Fitting a minibinder to a GNAT family acetyltransferase

Binding an exposed stretch of β-sheet poses two chemical problems at once. Backbone groups need hydrogen-bond partners to replace the water they lose, and the mixture of nonpolar and charged side chains around them needs a complementary cover. The target here is a GNAT family N-acetyltransferase from Streptomyces, and the binder has 73 residues.

Target sequence, possibly one domain of the protein: MILAFKPQEDGDQLAAAAVHALDSDDDPEGPRVRVLMRYAVDLRFQGKELSHSVRTSQYILDAVVNDIETRHEPNEVVHLLAQVAPENTASVKCLERYGLTNKGIDHEGMHRYSGRIL

Starting binder: RRPLPPLPPDEPRVYTDEYGYVVDSVVRRRLPDGSTLQDFTLRSGNRLQVLLDRDGRLSRVFRNGRQLRFQFN

The predicted pose of the binder on its target:
């Protein structure tokens, strides 16, 4: 689990959070797949820059990628997979801006976004 | 059709921007409904309670007993 805090006058505020996991359906001949189980951005920080002129959504996704890098060997090929409801326009924009590509719709009607991150 | 991955490891990762370590401690509990509670004590003395559902997805977050409002993916 990854937590991104933004300090405020009354103490630290949680600006974003994320959870990822290794896909259990490993293809031993294919790349590793990390599923973004969920990421969340506090509504007060949505569409805002968190630090160093980086959007809050970009910041939490970068933190996810950095954490995944610590869990894999440098020569491993790793893909990030995320699922998003088609009506969730904010998250669709965030995933596309990050460079993930829509790979179709799953059996639950969720869009699947993926891309190579290592 | 790919099934959801198993519940991720319960090792919390703290990402602080510019103010150093924010989390003082964490207690993890598996709830009877299969969900997971991670109860954080922050160095400020504030409390953060993070719920993961039985599928390992972030579901609810409380700060000092107040539910936070998030945009989820």
């Amino acid at each position: 689990m990854i937590l991104a805090f933004k300090p405020q006058e009354d103490g630290d505020q949680l600006a974003a959070a994320a959870v990822h996991a290794l896909d259990s359906d490993d293809d031993p001949e294919g790349p590793r797949v990390r599923v973004l189980m969920r990421y969340a951005v506090d509504l007060r920080f949505q569409g805002k820059e968190l630090s160093h002129s980086v959007r809050t959504s970009q910041y939490i996704l970068d933190a996810v990628v950095n954490d995944i890098e610590t869990r894999h060997e440098p020569n491993e090929v790793v893909h990030l997979l995320a699922q998003v409801a088609p009506e969730n326009t904010a998250s669709v924009k965030c995933l596309e801006r990050y460079g993930l590509t829509n790979k179709g719709i799953d059996h639950e009607g969720m869009h699947r976004y993926s891309g190579r991150i290592l | 059709r790919r099934p959801l991955p198993p519940l991720p490891p319960d090792e919390p990762r703290v990402y602080t921007d510019e103010y150093g370590y924010v989390v003082d401690s964490v207690v993890r509990r598996r709830l009877p409904d299969g969900s997971t509670l991670q109860d954080f004590t922050l160095r400020s003395g504030n409390r953060l309670q993070v719920l993961l559902d039985r599928d390992g997805r972030l579901s609810r977050v409380f700060r000092n007993g107040r539910q936070l409002r998030f945009q989820f993916n």

All structures and changes in binding described here are predictions, not measurements.

In the starting model, the binder's first strand pairs with target Met1 and Leu3, and its C-terminal segment runs along target residues 39 to 43. Each candidate is made from the running best, initially this design, and compared with it.

With Phe70Tyr, the predicted association with the target deteriorates sharply. Phe70, in the binder's last strand, rests against target Leu14, Ala40, Val41 and Asp42, whereas the tyrosine variant yields no reliable bound structure. Tyrosine adds only a hydroxyl, which suggests that the site lacks either room or a partner for that group.

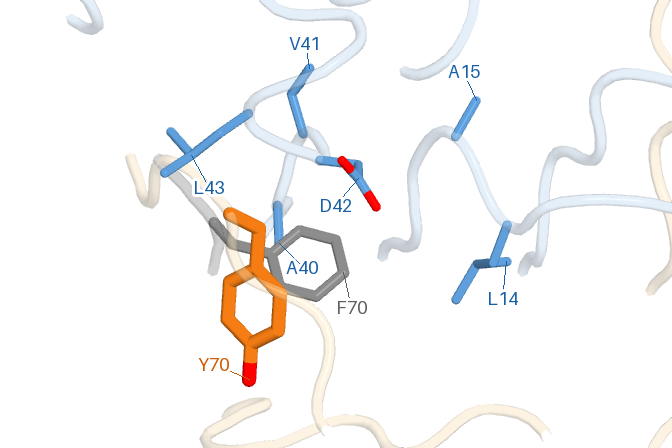
Phe70Tyr beside target Leu14, Ala40, Val41 and Asp42, with the old side chain gray, the new one orange and target residues blue. Here and below, any dashes link polar atoms that lie close in one sampled model; the description keeps to bonds found in a majority of the models.

The modelled interface after Arg69Trp/Gln71Thr is plausibly less stable. Binder Arg69 and Gln71 pair through their backbones with target Leu43 and Val41, and Gln71 also reaches target Gln46 and Asn88. The variant cannot be placed with confidence, and either the bulky indole or the shorter threonine could be responsible.

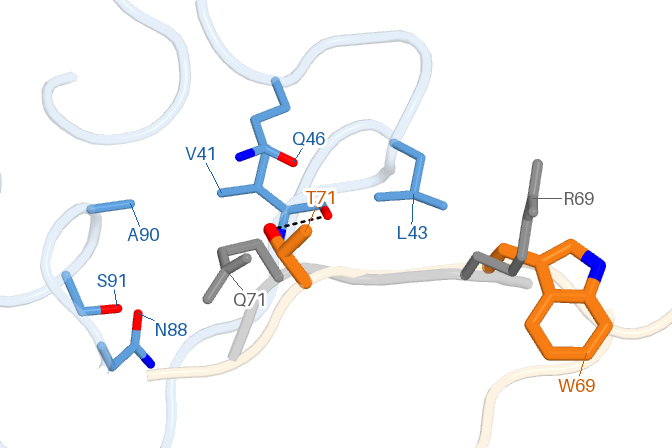
Arg69Trp/Gln71Thr with target Val41, Leu43, Gln46 and Asn88.

The computed effect of Glu11Gln is neutral for binding. Neither the acid nor the amide at this binder loop position touches the target consistently, so removing the charge probably costs little.

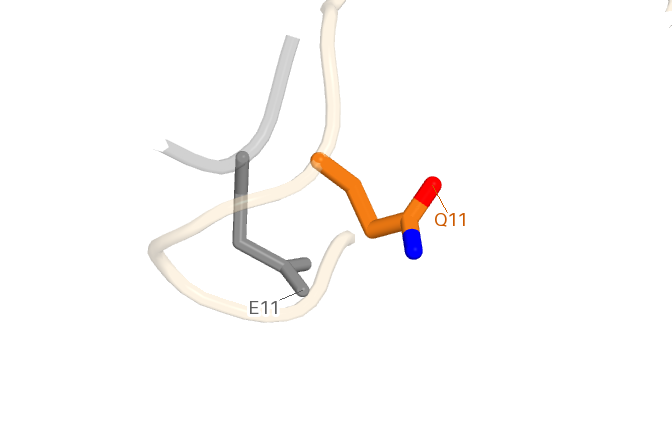
Glu11Gln, with no target residue near enough to be drawn.

Phe40Val/Arg57Glu moves predicted binding in neither direction. In the binder's third strand, the smaller Val40 keeps target Leu3 but loses Met1. In a binder loop, Glu57 replaces a like-charge encounter with target Arg38 by a salt bridge. A loss and a gain may cancel, or both may be minor. The starting design remains the running best.

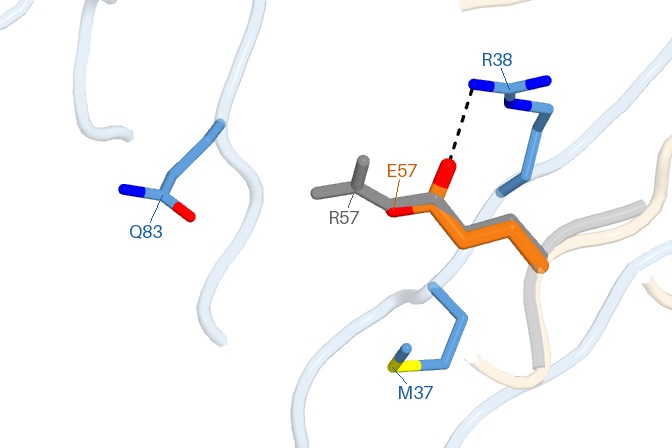
Arg57Glu with target Met37, Arg38 and Gln83.

For binding to the target, Pro3Arg is predicted to be beneficial. Neither residue, near the binder's N-terminus, makes a lasting contact with the target, so the contacts do not explain the gain. Arg3 is carried forward in the new running best.

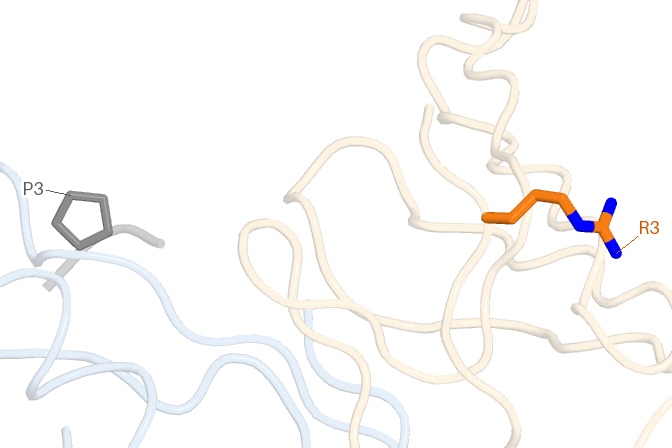
Pro3Arg, with the old binder laid onto the new pose and no target residue close enough to show.

With Arg63His/Phe72Ile, the modelled association seems to weaken greatly. Arg63, in the binder's fifth strand, hydrogen-bonds to the backbone of target Asp10, while binder Phe72 lies on target Arg38 and Ala40. No dependable complex emerges after the swaps. Histidine has less reach and isoleucine lacks a flat ring, but their effects cannot be separated.

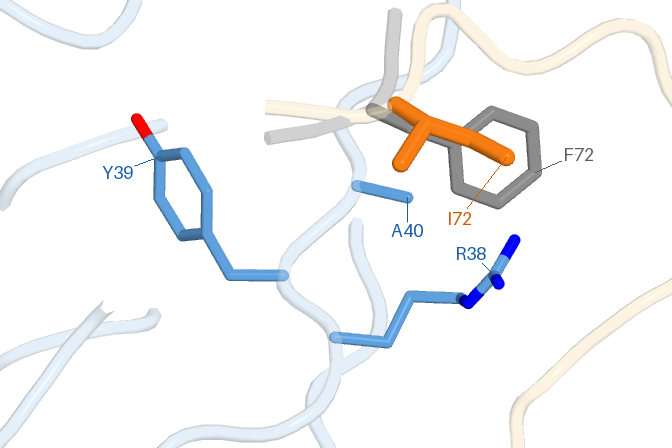
Phe72Ile with target Arg38, Tyr39 and Ala40.

The predicted interface after Phe70Met is plausibly more stable. Methionine retains target Ala40, Val41 and Asp42 while giving up Leu14. Elsewhere, binder Leu42, Ser44 and Asn46 engage target Asp12, and a few other contacts lapse. Taken with the tyrosine result, this suggests a tight site that suits a flexible nonpolar chain better than a rigid ring. Met70 joins the running best.

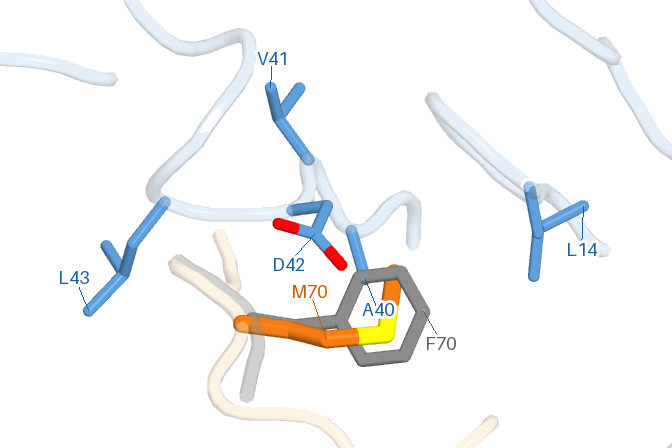
Phe70Met among target Leu14, Ala40, Val41, Asp42 and Leu43.

Pro8Leu is computed to be neutral for binding. The binder's loop proline only grazes target Arg71, and leucine finds no regular partner. The recently gained contacts with target Asp12 give way to others, including a salt bridge to it from binder Arg13, so this region seems to allow comparable arrangements.

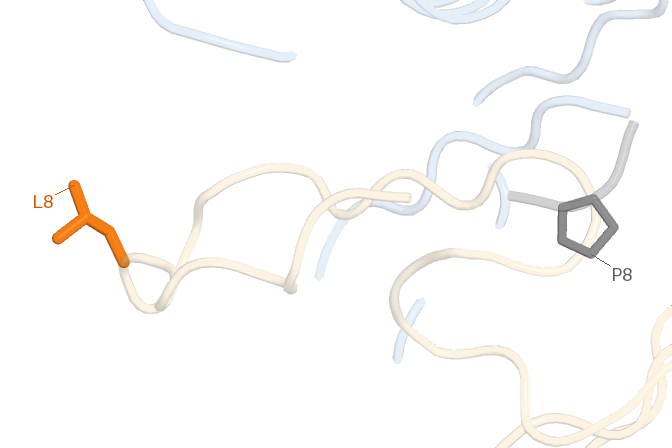
Pro8Leu, with the old binder superposed on the new pose and no target residue within drawing range.

With Gln38Tyr/Asn46Asp, predicted binding moves upward. Gln38, in the binder's third strand, hardly reaches target Met1, whereas tyrosine settles against it, offering a broad ring to a nonpolar chain. In the fourth strand, Asp46 loses the hydrogen bond that asparagine makes to target Asp12, as might be expected of two acids. Binder Leu52 and Leu58 also gain contact with target Val19 and Tyr39, respectively. Neither swap can be credited alone, and both enter the running best.

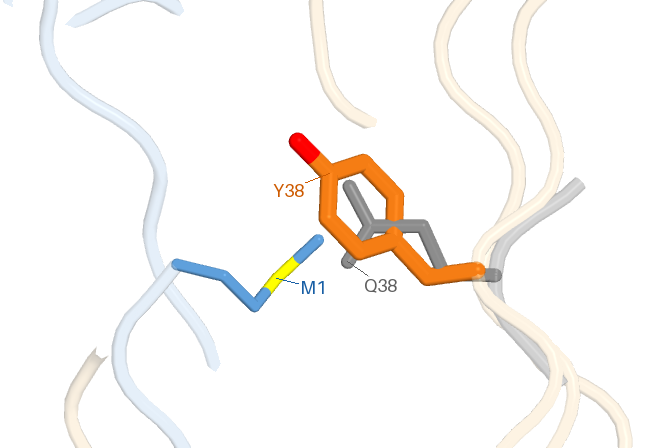
Gln38Tyr next to target Met1.

For binding to the target, Val22Ser/Val23Ala is modelled as harmful. Both binder loop valines cover target Phe5, and Val22 also touches target Asp12. Their smaller replacements lose these contacts, and binder Asp17 loses a salt bridge with target Arg71. Uncovering the aromatic ring is a likely cost.

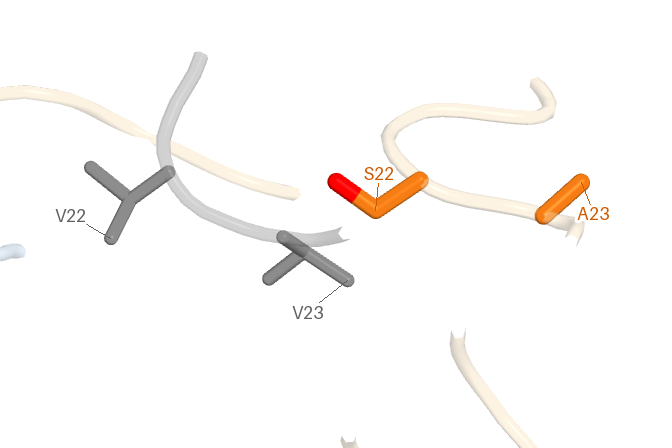
Val22Ser/Val23Ala, with the old binder laid onto the new pose and no target residue near enough to appear.

With Gln71Arg, the predicted association seems to hold. Binder Arg71 preserves the backbone pairing with target Val41, exchanges a hydrogen bond to target Asn88 for bonds to Gln46 and Ser91, and leans on target Ala90. This polar edge appears to accept either long hydrogen-bond donor. The running best keeps glutamine.

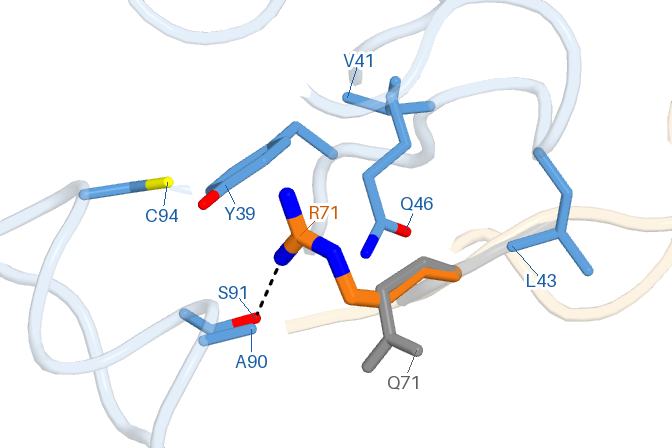
Gln71Arg with target Val41, Gln46, Ala90 and Ser91.

The computed interface after Arg57Glu alone is plausibly less stable. The salt bridge to target Arg38 forms again, but the arginine's hydrogen bond to target Gln83 disappears, as do backbone bonds from binder Leu58 to target Arg38 and from binder Phe72 to target Asn88. These losses may outweigh the charge pairing. The earlier neutral result involved a second swap and a different background, and in neither case does the salt bridge bring a net gain.

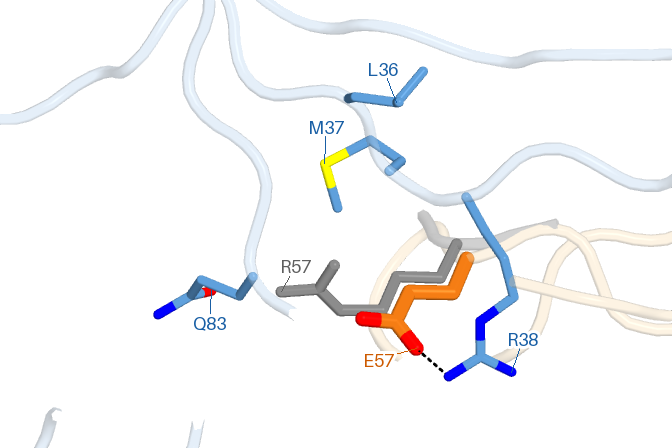
Arg57Glu near target Leu36, Met37, Arg38 and Gln83.

The predicted effect of Leu58Val/Leu68Ala is strongly unfavorable for binding. Binder Leu58 sits in a loop against target Ala17 and Tyr39, with backbone hydrogen bonds to target Met37 and Arg38. Valine keeps only the bond to Arg38. In another binder loop, Ala68 loses the leucine's contact with target Leu14. Both swaps remove nonpolar surface, so either could contribute.

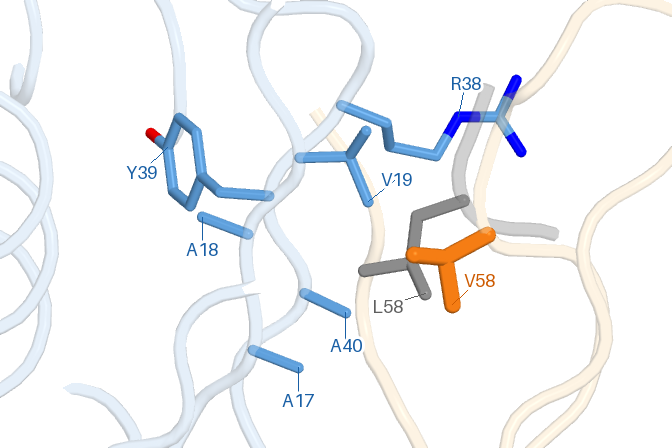
Leu58Val with target Ala17, Val19, Arg38 and Tyr39.

Leu58Ala sends predicted binding steeply downward. Alanine merely brushes target Arg38, and both the leucine's packing and its backbone bonds are gone. This single swap isolates binder position 58, whose side chain probably fills the space by target Ala17 and Tyr39 and thereby steadies the loop for hydrogen bonding.

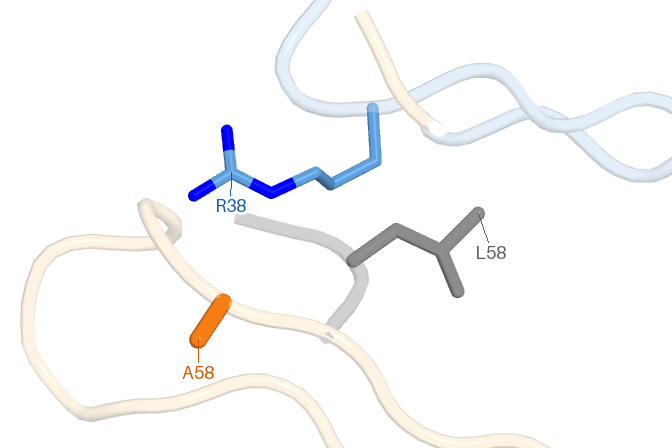
Leu58Ala beside target Arg38, with the old binder overlaid on the new pose.

For binding to the target, Arg13Glu is computed to be harmful. In the running best, Arg13 of the binder's first strand pairs through its backbone with target Phe5 and lies against target Asp12. Glutamate makes only a glancing contact with target Met1, and the binder shifts so that its Val14 pairs with target Met1 and Ile2. Repulsion from Asp12 may push the strand out of register.

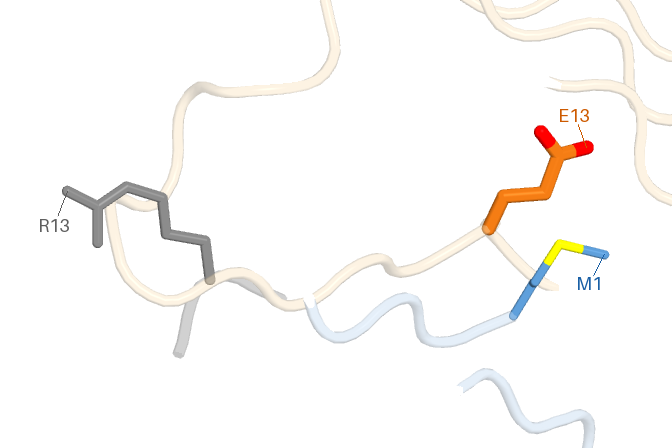
Arg13Glu near target Met1, with the old binder laid onto the new pose.

With Asp55Thr/Arg63Pro, the modelled association seems to deteriorate severely. Binder Asp55, in a loop, scarcely meets target Met37, while binder Arg63 now hydrogen-bonds to the backbone of target Asp12. The variant has no trustworthy placement. Proline cannot supply that bond and tends to disrupt strands, making it the likelier cause, though this pair does not prove it.

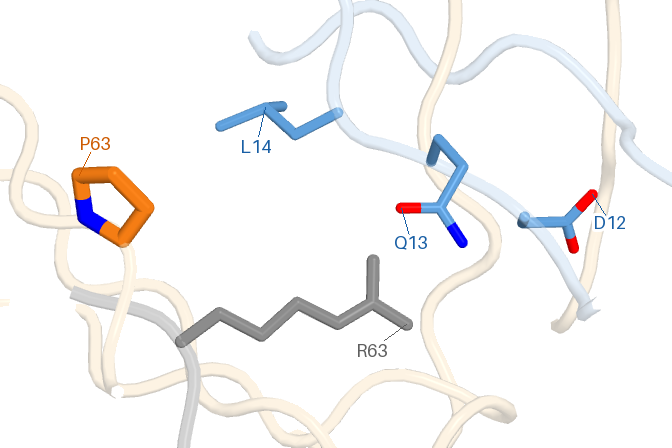
Arg63Pro with target Asp12, Gln13 and Leu14, the variant laid onto the earlier design's pose.

The predicted interface after Arg63Lys/Phe72Glu is plausibly far less stable. Binder Lys63 preserves the bond to the backbone of target Asp12. Binder Glu72 gains a salt bridge with target Arg38, but loses the packing on target Ala40 and a backbone bond to target Ser91, and the binder shifts. Suspicion falls on the missing ring, although neither swap is tested alone.

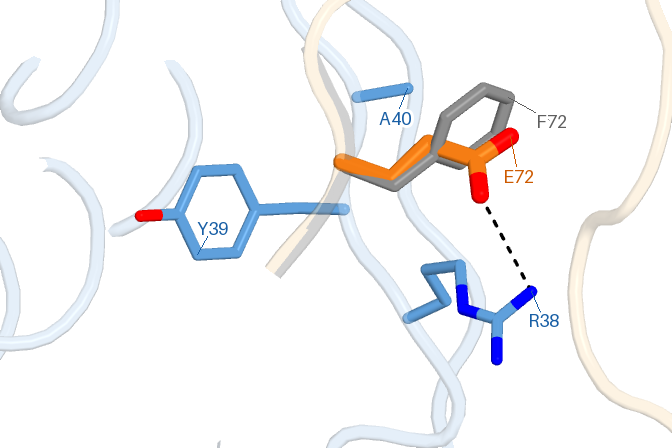
Phe72Glu with target Arg38, Tyr39 and Ala40.

The computed effect of Leu58Gln is strongly unfavorable for binding. Glutamine loses target Ala17 and Tyr39 along with the backbone bonds, keeping just a faint contact with target Arg38 as the binder changes position. Since glutamine is about as large as leucine, this result and the alanine result together suggest that the site needs both bulk and nonpolar character.

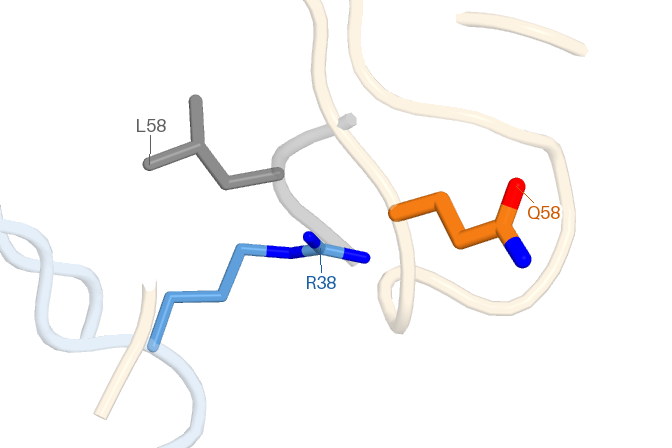
Leu58Gln beside target Arg38, with the old binder superposed on the new pose.

The best design overall carries Pro3Arg/Gln38Tyr/Asn46Asp/Phe70Met. It is predicted to bind far better than the starting design, and its interface is modelled with confidence.

Final binder: RRRLPPLPPDEPRVYTDEYGYVVDSVVRRRLPDGSTLYDFTLRSGDRLQVLLDRDGRLSRVFRNGRQLRMQFN

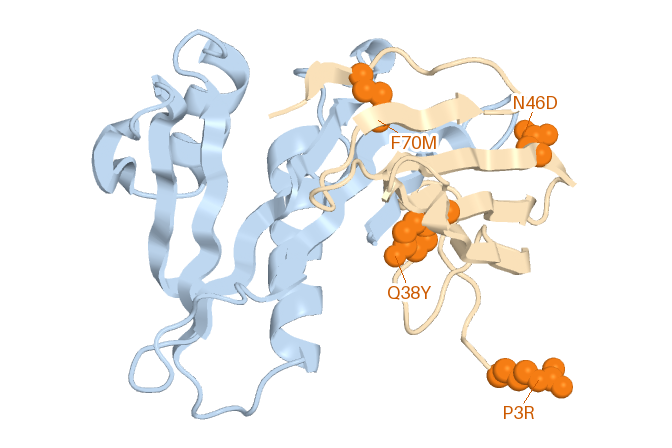
The whole final complex, with the target pale blue, the binder pale orange and the side chains that differ from the start as orange spheres.

For this target, the predictions favor backbone pairing at two places, each backed by nonpolar packing. Binder residues 13 and 15 pair with target Phe5 and Leu3, and binder residues 69, 71 and 73 pair with target Leu43, Val41 and Tyr39. The clearest side-chain preferences in the binder are leucine at 58, against target Ala17 and Tyr39, methionine at 70, beside target Ala40, and arginine over glutamate at 13 and 57. Position 71 accepts glutamine or arginine. Evidence from paired swaps, which is less certain, supports valines at 22 and 23 over target Phe5, tyrosine at 38 on target Met1, and keeping Arg63, Leu68 and Phe72.

The predictions argue against a small or polar residue at binder position 58, tyrosine at 70, and trading existing packing or hydrogen bonds for a salt bridge to target Arg38.